The target is an acyl-CoA thioesterase from Acidobacteriota bacterium.

Target sequence: MDIAPGFRYARQVQFAETDMAGIVHFSVFFRYMEEAEHALWRAAGLTIARPGETTGWPRVATTFDFKAPLRFQDEFVVEVRLGLATRRTLLYEFTLLRDDKVIGAGTVTTAFVSKLPGEPMKALDLPSDVVRRLRDACT

Starting antibody Fv, numbered sequentially along each chain: VH: QVQLQQPGAELVKPGASVKLSCKASGYTFTYYYMHWVKQRPGRGLEWIGRIKPRTEIAKYNEKFKSKATLTVDKPSSTAYMQLSSLTSEDSAVYYCARGNGDIPFEFAYWGQGTTVTVSS VL: QAVVTQESALTTSPGETVTLTCRSSTGVNPLIDYFNWVQEKPDHLFTGLIGGTDIRLPGVPARFSGSLIGNKAALTITGAQTEDEAIYFCALSNVFSSVFGGGTKLTVL

Backbone model:
Amino acid sequence: MDIAPGFRYARQVQFAETDMAGIVHFSVFFRYMEEAEHALWRAAGLTIARPGETTGWPRVATTFDFKAPLRFQDEFVVEVRLGLATRRTLLYEFTLLRDDKVIGAGTVTTAFVSKLPGEPMKALDLPSDVVRRLRDACT
Amino acid sequence: QVQLQQPGAELVKPGASVKLSCKASGYTFTYYYMHWVKQRPGRGLEWIGRIKPRTEIAKYNEKFKSKATLTVDKPSSTAYMQLSSLTSEDSAVYYCARGNGDIPFEFAYWGQGTTVTVSS
Amino acid sequence: QAVVTQESALTTSPGETVTLTCRSSTGVNPLIDYFNWVQEKPDHLFTGLIGGTDIRLPGVPARFSGSLIGNKAALTITGAQTEDEAIYFCALSNVFSSVFGGGTKLTVL
Repeated sequence: MDIAPGFRYARQVQFAETDMAGIVHFSVFFRYMEEAEHALWRAAGLTIARPGETTGWPRVATTFDFKAPLRFQDEFVVEVRLGLATRRTLLYEFTLLRDDKVIGAGTVTTAFVSKLPGEPMKALDLPSDVVRRLRDACT
Repeated sequence: QVQLQQPGAELVKPGASVKLSCKASGYTFTYYYMHWVKQRPGRGLEWIGRIKPRTEIAKYNEKFKSKATLTVDKPSSTAYMQLSSLTSEDSAVYYCARGNGDIPFEFAYWGQGTTVTVSS
Repeated sequence: QAVVTQESALTTSPGETVTLTCRSSTGVNPLIDYFNWVQEKPDHLFTGLIGGTDIRLPGVPARFSGSLIGNKAALTITGAQTEDEAIYFCALSNVFSSVFGGGTKLTVL
């Protein structure tokens, strides 16, 4: 089966990520997704957060489906595909692969918000230039 | 050029199972969710579930979890839905529908539907 | 478990602007929930129109637009045409599920 083009983030399981059964603790998979997201931003020439910024990208939803375990020193890839859930939210789709096997799959939805001191966060329309650059990096 | 080809009709007996097919062409099959939707006259549309061919992970409407099983055959770019323990309530038109790639619940392209008739 | 409600029928004329509505029985979080719109023409011809609440799908004429205020989504046809006579379904969706409305039959006379 052909592997779809997308952004790929290579990773190796570290000892501290495993539990007493010798497999990656389920919560670590969320960190793998975030690492891949941030690597995508760097590949697009973007910085996801800076101190003092008045906008942000909070996470508003996440999912993960576990298919197979990972063990210490296993090498795997996180594939990232970018989508739009709405005009104000990004949907990231992640597929974790070891060799030709699907380890797991997940999603992260982020919103683009204003975050001014003393004011409630407000959802903003996604900046089209940022979205375009992220999509380009996924091709 | 996206096309989803479904057989026109299936006549089946109560208590039996049927496996409906949806052959996809004109795009990369593994990139997109495939949804299945039920239509009965006067009762609108019901979302049955979806499957992502790349991962083969399916999600179901709770109402259909014991009725439907979604699978794919990646080499033939074909999605399948098996309906089990058929009753007259399962007589309907069943559609496959593809999302617009990056959004899991867009119903961008549809098959013509398969009419399932459950009769003795 | 949301119930999605649409008008059963609407009538318009060529050139007029018509708005079809779609209401959720539950609250809608516009950051994670979104609406889809599909068109059914005779002989089971379904076409996707709007995804992500307000994103026009490929090949869909510019006269179609989507919106959401609160728990009420809308499909607006600006300058209706005779070929727009169809049944229009909305769906409330998120990463877990979709729920379709009952459909609105639009007549263009």

Every structure here, and every gain, loss or lack of change in binding, is computed rather than measured.

## Candidate 1

Q: With the starting design as the reference, what do VH I57P, VH P104W and VL L31S do?

A: Predicted binding is much weaker, so the reference stays. In it, VH I57 rests against target D65 and K67, VH P104 against target L91, and VL L31 against target V60, T89 and A111. The candidate cannot be placed reliably, so its contacts are unknown. Disturbing nonpolar packing in three loops at once is a plausible cause.

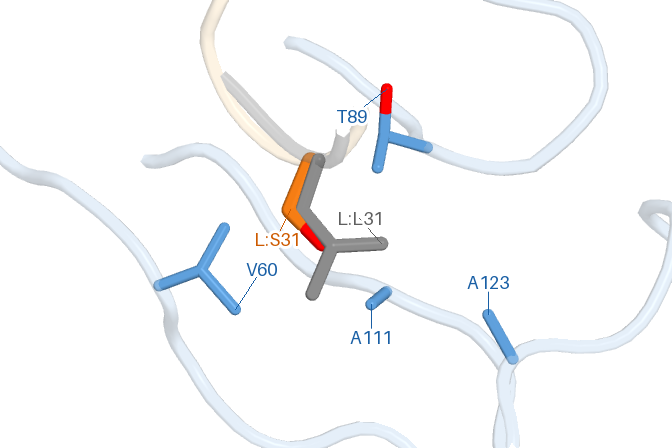
VL L31S laid onto the reference pose near target V60, T89 and A111, with the old side chain gray, the new one orange and target residues blue. Only one of the repeated predictions is pictured each time, with dashes for its possible hydrogen bonds; the description keeps to bonds found in a majority of the models.

## Candidate 2

Q: How does the design respond to VH R54Y in CDR-H2 and VH G101L in CDR-H3?

A: The pair is predicted to improve binding, and this becomes the reference. VH R54 forms a salt bridge with target E79 but sits near the similarly charged target R8. Tyrosine hydrogen-bonds to target E79 and lies against it and T95, probably keeping a polar partner without the repulsion.

VH L101 only grazes target R81, where glycine has no steady contact. Elsewhere, VH P104 gains packing on target L84 and A85, and VL L31 a backbone hydrogen bond to target T89, while losses include the salt bridge from VH D102 to target R81. Neither edit can be credited alone.

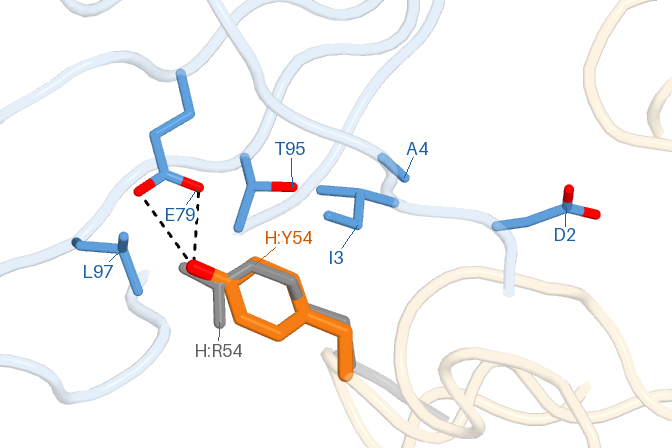
VH R54Y with target I3, E79, T95 and L97.

## Candidate 3

Q: What is the effect of VL I32V and VL Y34I, both in CDR-L1?

A: Predicted binding is about the same, and the reference is kept. Valine at VL 32 still meets target V60 but no longer reaches T109. VL 34 only brushes the target around T86 with either side chain. Both positions seem to tolerate these smaller hydrophobic residues.

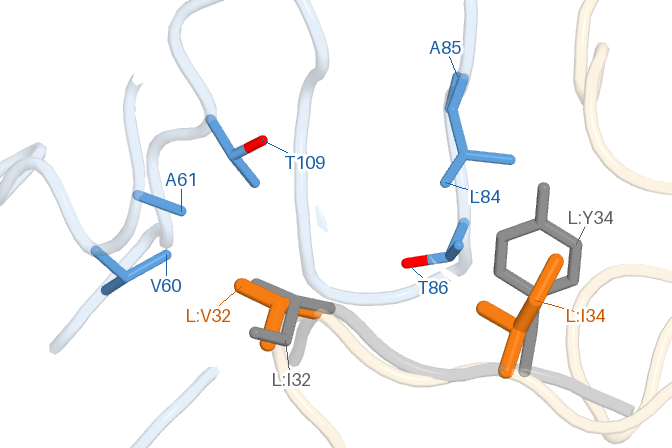
VL I32V and VL Y34I with target V60, A85, T86 and T109.

## Candidate 4

Q: What follows from combining VH Y33L, VH L101E and VL D54G?

A: The modelled interaction gets far weaker, and the edits are dropped. Leucine at VH 33 loses the tyrosine's packing on target E93. Glycine at VL 54, in CDR-L2, loses both the salt bridge and the backbone hydrogen bond to target R87. Glutamate at VH 101 could in principle pair with target R81, yet finds no steady partner, so nothing appears to offset the losses.

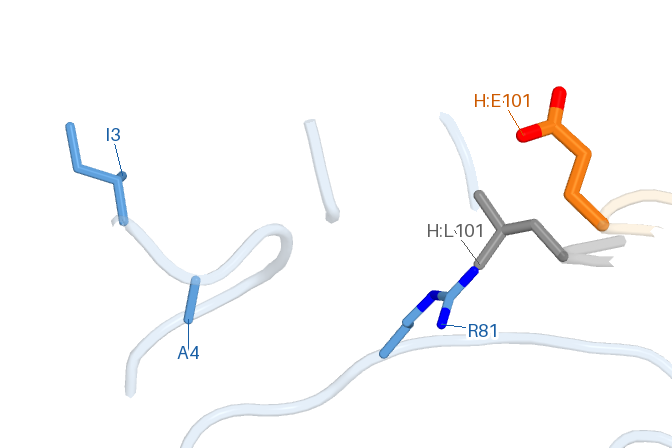
VH L101E with target I3, A4 and R81.

## Candidate 5

Q: How do VH D102P and VH A108D in CDR-H3 fare alongside VL F96V in CDR-L3?

A: This candidate is predicted to bind better and becomes the reference. VH D102 only skims target L84 and R135. Proline nestles against target R81, L82, G83, L91 and E93, and its backbone hydrogen-bonds to that of target L84. Its rigid ring may hold the loop in a shape that fits these strands.

VH Y31 also gains contact with target P5. VH 108 has no steady contact before or after, and valine at VL 96 touches target T63 less than phenylalanine does. The contacts point to the proline, though its effect is not isolated.

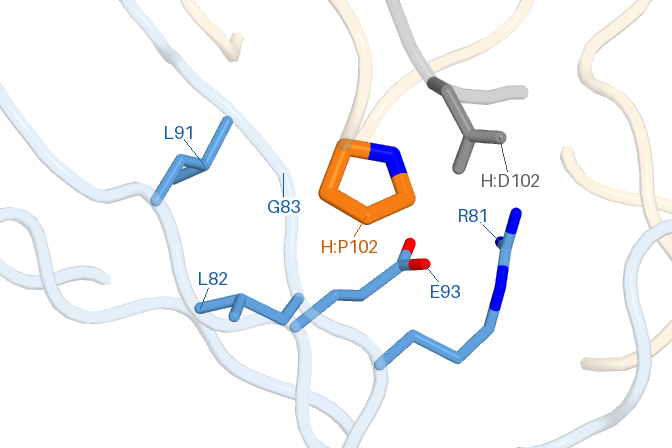
VH D102P, with the old binder laid onto the new pose, near target R81, L82, G83, L91 and E93.

## Candidate 6

Q: What happens with VH P102R, VH D108H and VL V96F?

A: They are predicted to impair binding greatly, so the reference holds. Arginine at VH 102 reaches target I3 and R81 but lacks the proline's broad packing and its backbone bond to target L84. VH Y31 also loses its backbone hydrogen bond to target R81. VL F96 regains packing on target T63, apparently without compensating, and VH 108 still has no steady contact.

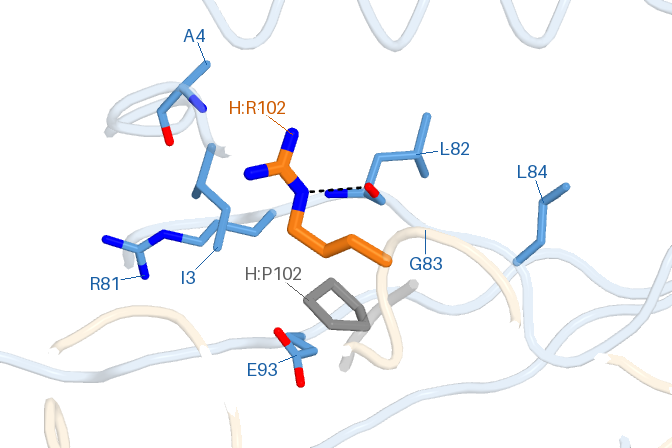
VH P102R with target I3, R81, G83, L84 and E93.

## Candidate 7

Q: Where do VH Y54F, VH T55V and VL Y34V leave the design?

A: Predicted binding is far weaker, and none is kept. Lacking the hydroxyl, phenylalanine at VH 54 loses the hydrogen bond to target E79 and lies against target T95 and L97. Valine at VH 55 keeps the threonine's contacts and adds target A105, while VL 34 stays peripheral. In CDR-H1, VH Y31 loses packing on target I3 and P5, and VH Y33 on target E93. Extra nonpolar contact seems a poor trade for these losses.

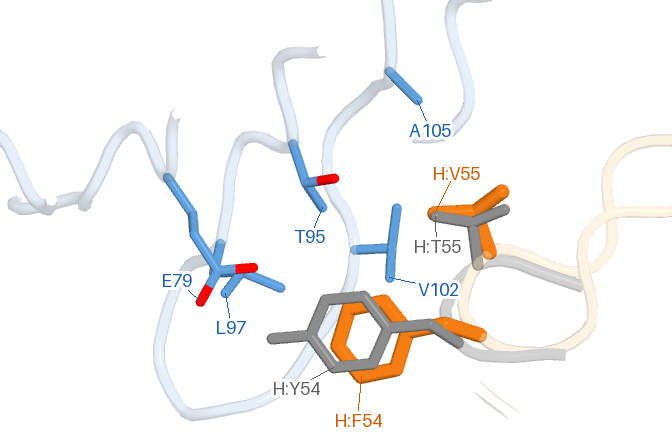
VH Y54F and VH T55V with target E79, T95, L97, V102 and A105.

## Candidate 8

Q: What do VH T28Q in CDR-H1 and VH T55S in CDR-H2 change?

A: The design is predicted to bind worse, and the reference stands. Serine keeps the backbone hydrogen bond to target K67 but loses contact with target V102, probably because it lacks threonine's methyl group. VH Y33 also stops packing on target E93. Neither residue at VH 28 engages the target steadily.

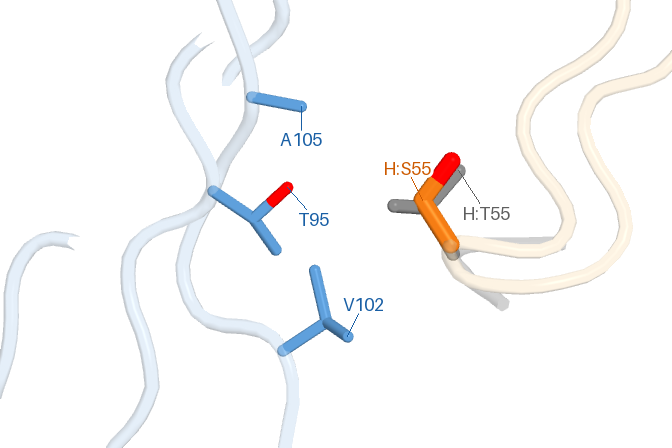
VH T55S with target T95, V102 and A105.

## Candidate 9

Q: What is the result of VH Y27N and VH Y31W in CDR-H1, together with VL D54Y?

A: The modelled interaction gets much weaker, so all three are discarded. In the reference, VH Y31 lies against target I3, A4 and P5, VL D54 pairs with target R87, and VH Y27 has no steady target contact. No dependable pose emerges for the candidate, leaving the cause uncertain. Tyrosine cannot replace the aspartate's charge, and tryptophan may be too bulky at VH 31.

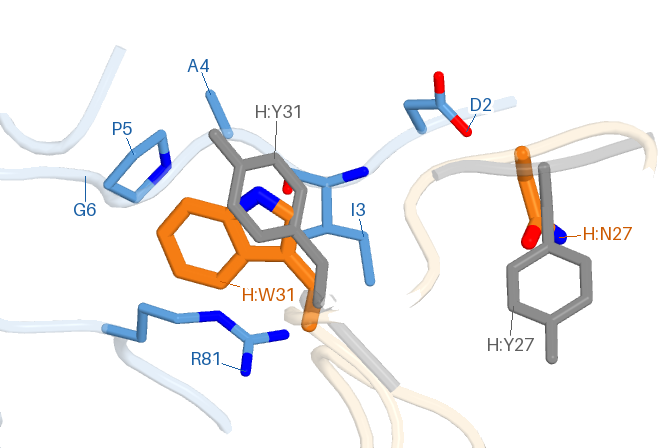
VH Y31W and VH Y27N laid onto the reference pose near target I3, A4, P5 and R81.

## Candidate 10

Q: How do VH P102R and VL V96F perform when VH D108 is retained?

A: Predicted binding is much weaker, and the reference is unchanged. The arginine touches target I3 and makes a backbone hydrogen bond to target R135, giving up the proline's fit along target R81 to L84. VL F96 again rests on target T63, and VH Y31 again loses its bond to target R81. A drop like that of candidate 6 therefore does not require VH D108H.

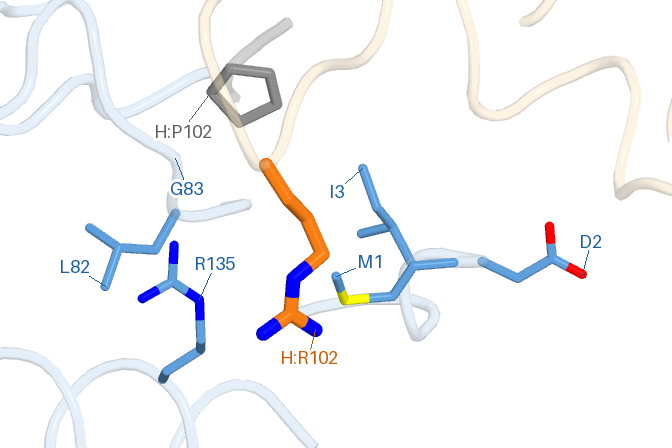
VH P102R, with the old binder laid onto the new pose, near target I3, L82, G83 and R135.

## Candidate 11

Q: What if VH P102R is paired with VH Y32H?

A: This pair is predicted to impair binding and is not adopted. VH Y32 hydrogen-bonds to the backbone of target M1 and leans on target I3, while histidine does neither. Arginine at VH 102 only grazes target L84 and R135, in place of the proline's close fit. VH Y31 and VH Y33 lose contacts too, and either edit could contribute.

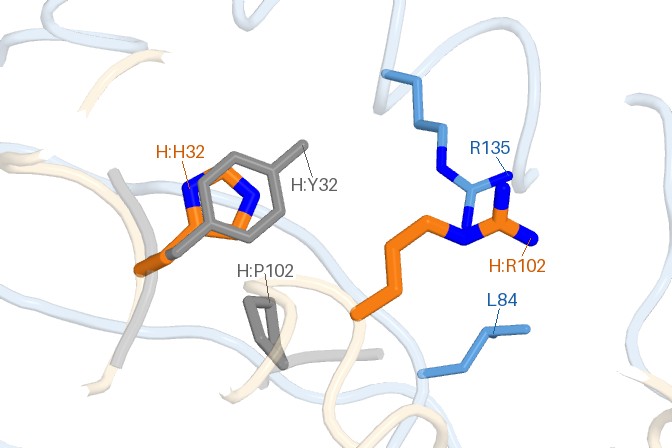
VH P102R and VH Y32H, with the old binder laid onto the new pose, near target L84 and R135.

## Candidate 12

Q: How does VH P102F fare with VL P30G and VL L31I?

A: The candidate is predicted to bind worse, so the reference remains. Phenylalanine meets target I3, R81 and L82, with a backbone hydrogen bond to target R135 instead of L84. This suggests that hydrophobicity alone does not substitute for proline's shape. Isoleucine at VL 31 keeps target V60 and T89 but loses A111, and VL 30 only brushes target T86 either way.

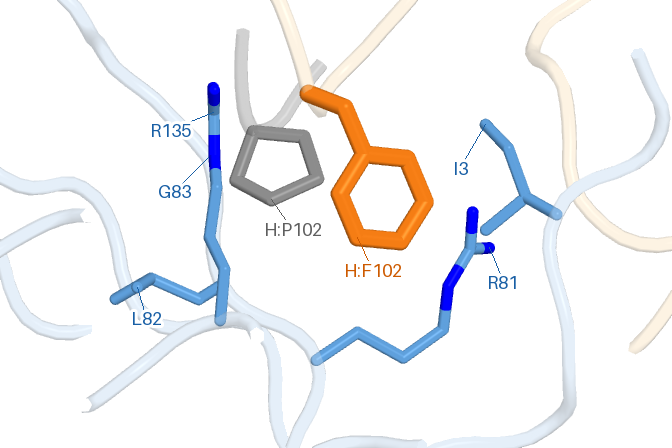
VH P102F, with the old binder laid onto the new pose, near target I3, R81, L82 and R135.

## Candidate 13

Q: What comes of the adjacent CDR-H3 edits VH P102R and VH I103T?

A: The modelled interaction gets weaker, and both are set aside. Of the proline's partners, arginine keeps only target G83, adding a backbone hydrogen bond to target R135. Threonine at VH 103 loses the isoleucine's light touch on target G83 and L84. VH L101 gains target L91, but VH Y31 and VH Y33 shed contacts, so the disturbance appears to spread to CDR-H1.

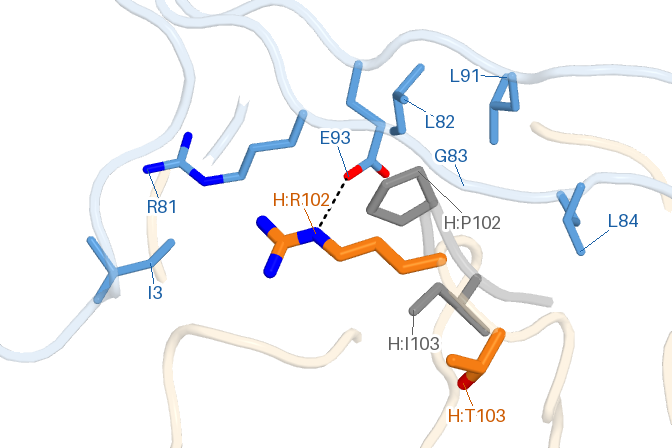
VH P102R and VH I103T with target R81, G83, L84, L91 and E93.

## Candidate 14

Q: What do VH T28Y, VH Y32V and VH T55I do together?

A: Predicted binding is weaker, and the reference is retained. Tyrosine at VH 28 gains contact with target M1, but valine at VH 32 loses the hold on target M1 and I3. Isoleucine at VH 55 adds target A105 while losing the backbone hydrogen bond to target K67, and VH Y31 loses its bond to target R81. The added packing probably does not repay the missing hydrogen bonds.

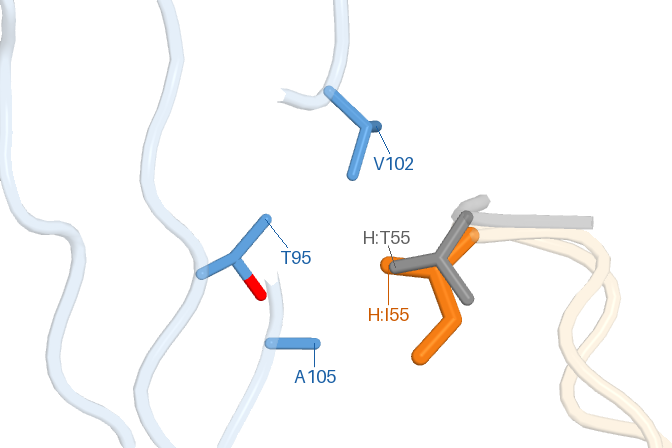
VH T55I with target T95, V102 and A105.

## What the predictions favor

The best design is candidate 5, which is predicted to bind far better than the start. It carries VH R54Y, G101L, D102P and A108D, plus VL F96V.

Final sequence: VH: QVQLQQPGAELVKPGASVKLSCKASGYTFTYYYMHWVKQRPGRGLEWIGRIKPYTEIAKYNEKFKSKATLTVDKPSSTAYMQLSSLTSEDSAVYYCARGNLPIPFEFDYWGQGTTVTVSS VL: QAVVTQESALTTSPGETVTLTCRSSTGVNPLIDYFNWVQEKPDHLFTGLIGGTDIRLPGVPARFSGSLIGNKAALTITGAQTEDEAIYFCALSNVVSSVFGGGTKLTVL

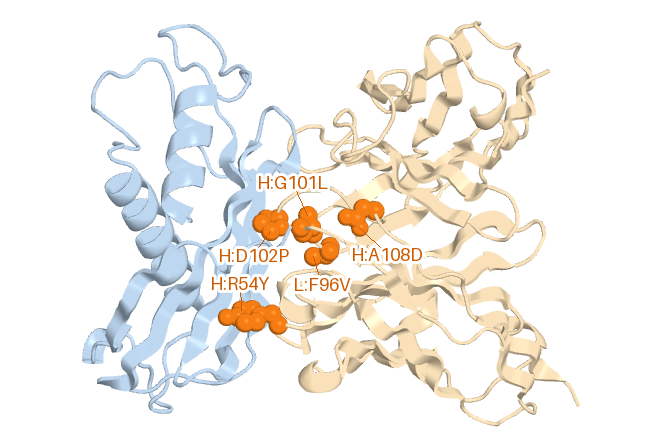
The whole final complex, with the target pale blue, the binder pale orange and side chains that differ from the start as orange spheres.

The predictions favor a compact, rigid proline at VH 102, against target R81 to L84, and a tyrosine at VH 54 that both packs and hydrogen-bonds to target E79. They also favor tyrosines at VH 31 and 32 against the target's N-terminus, another at VH 33 against target E93, and threonine at VH 55 beside target V102.

The preferred model keeps complementary charges: VH K52 with target E93, VH K59 with target D65, and VL D54 with target R87. Nonpolar VL L31 and VL I32 cover the patch around target V60, and VH P104 meets target L84 and A85. VL 32 and 34 appear to accept somewhat smaller hydrophobic residues.

Because the edits come in groups, these preferences are inferences. Within that limit, the predictions favor avoiding arginine or phenylalanine at VH 102, replacement of the tyrosines at VH 31 to 33, loss of the acid at VL 54, and nonpolar contact gained at the cost of hydrogen bonds.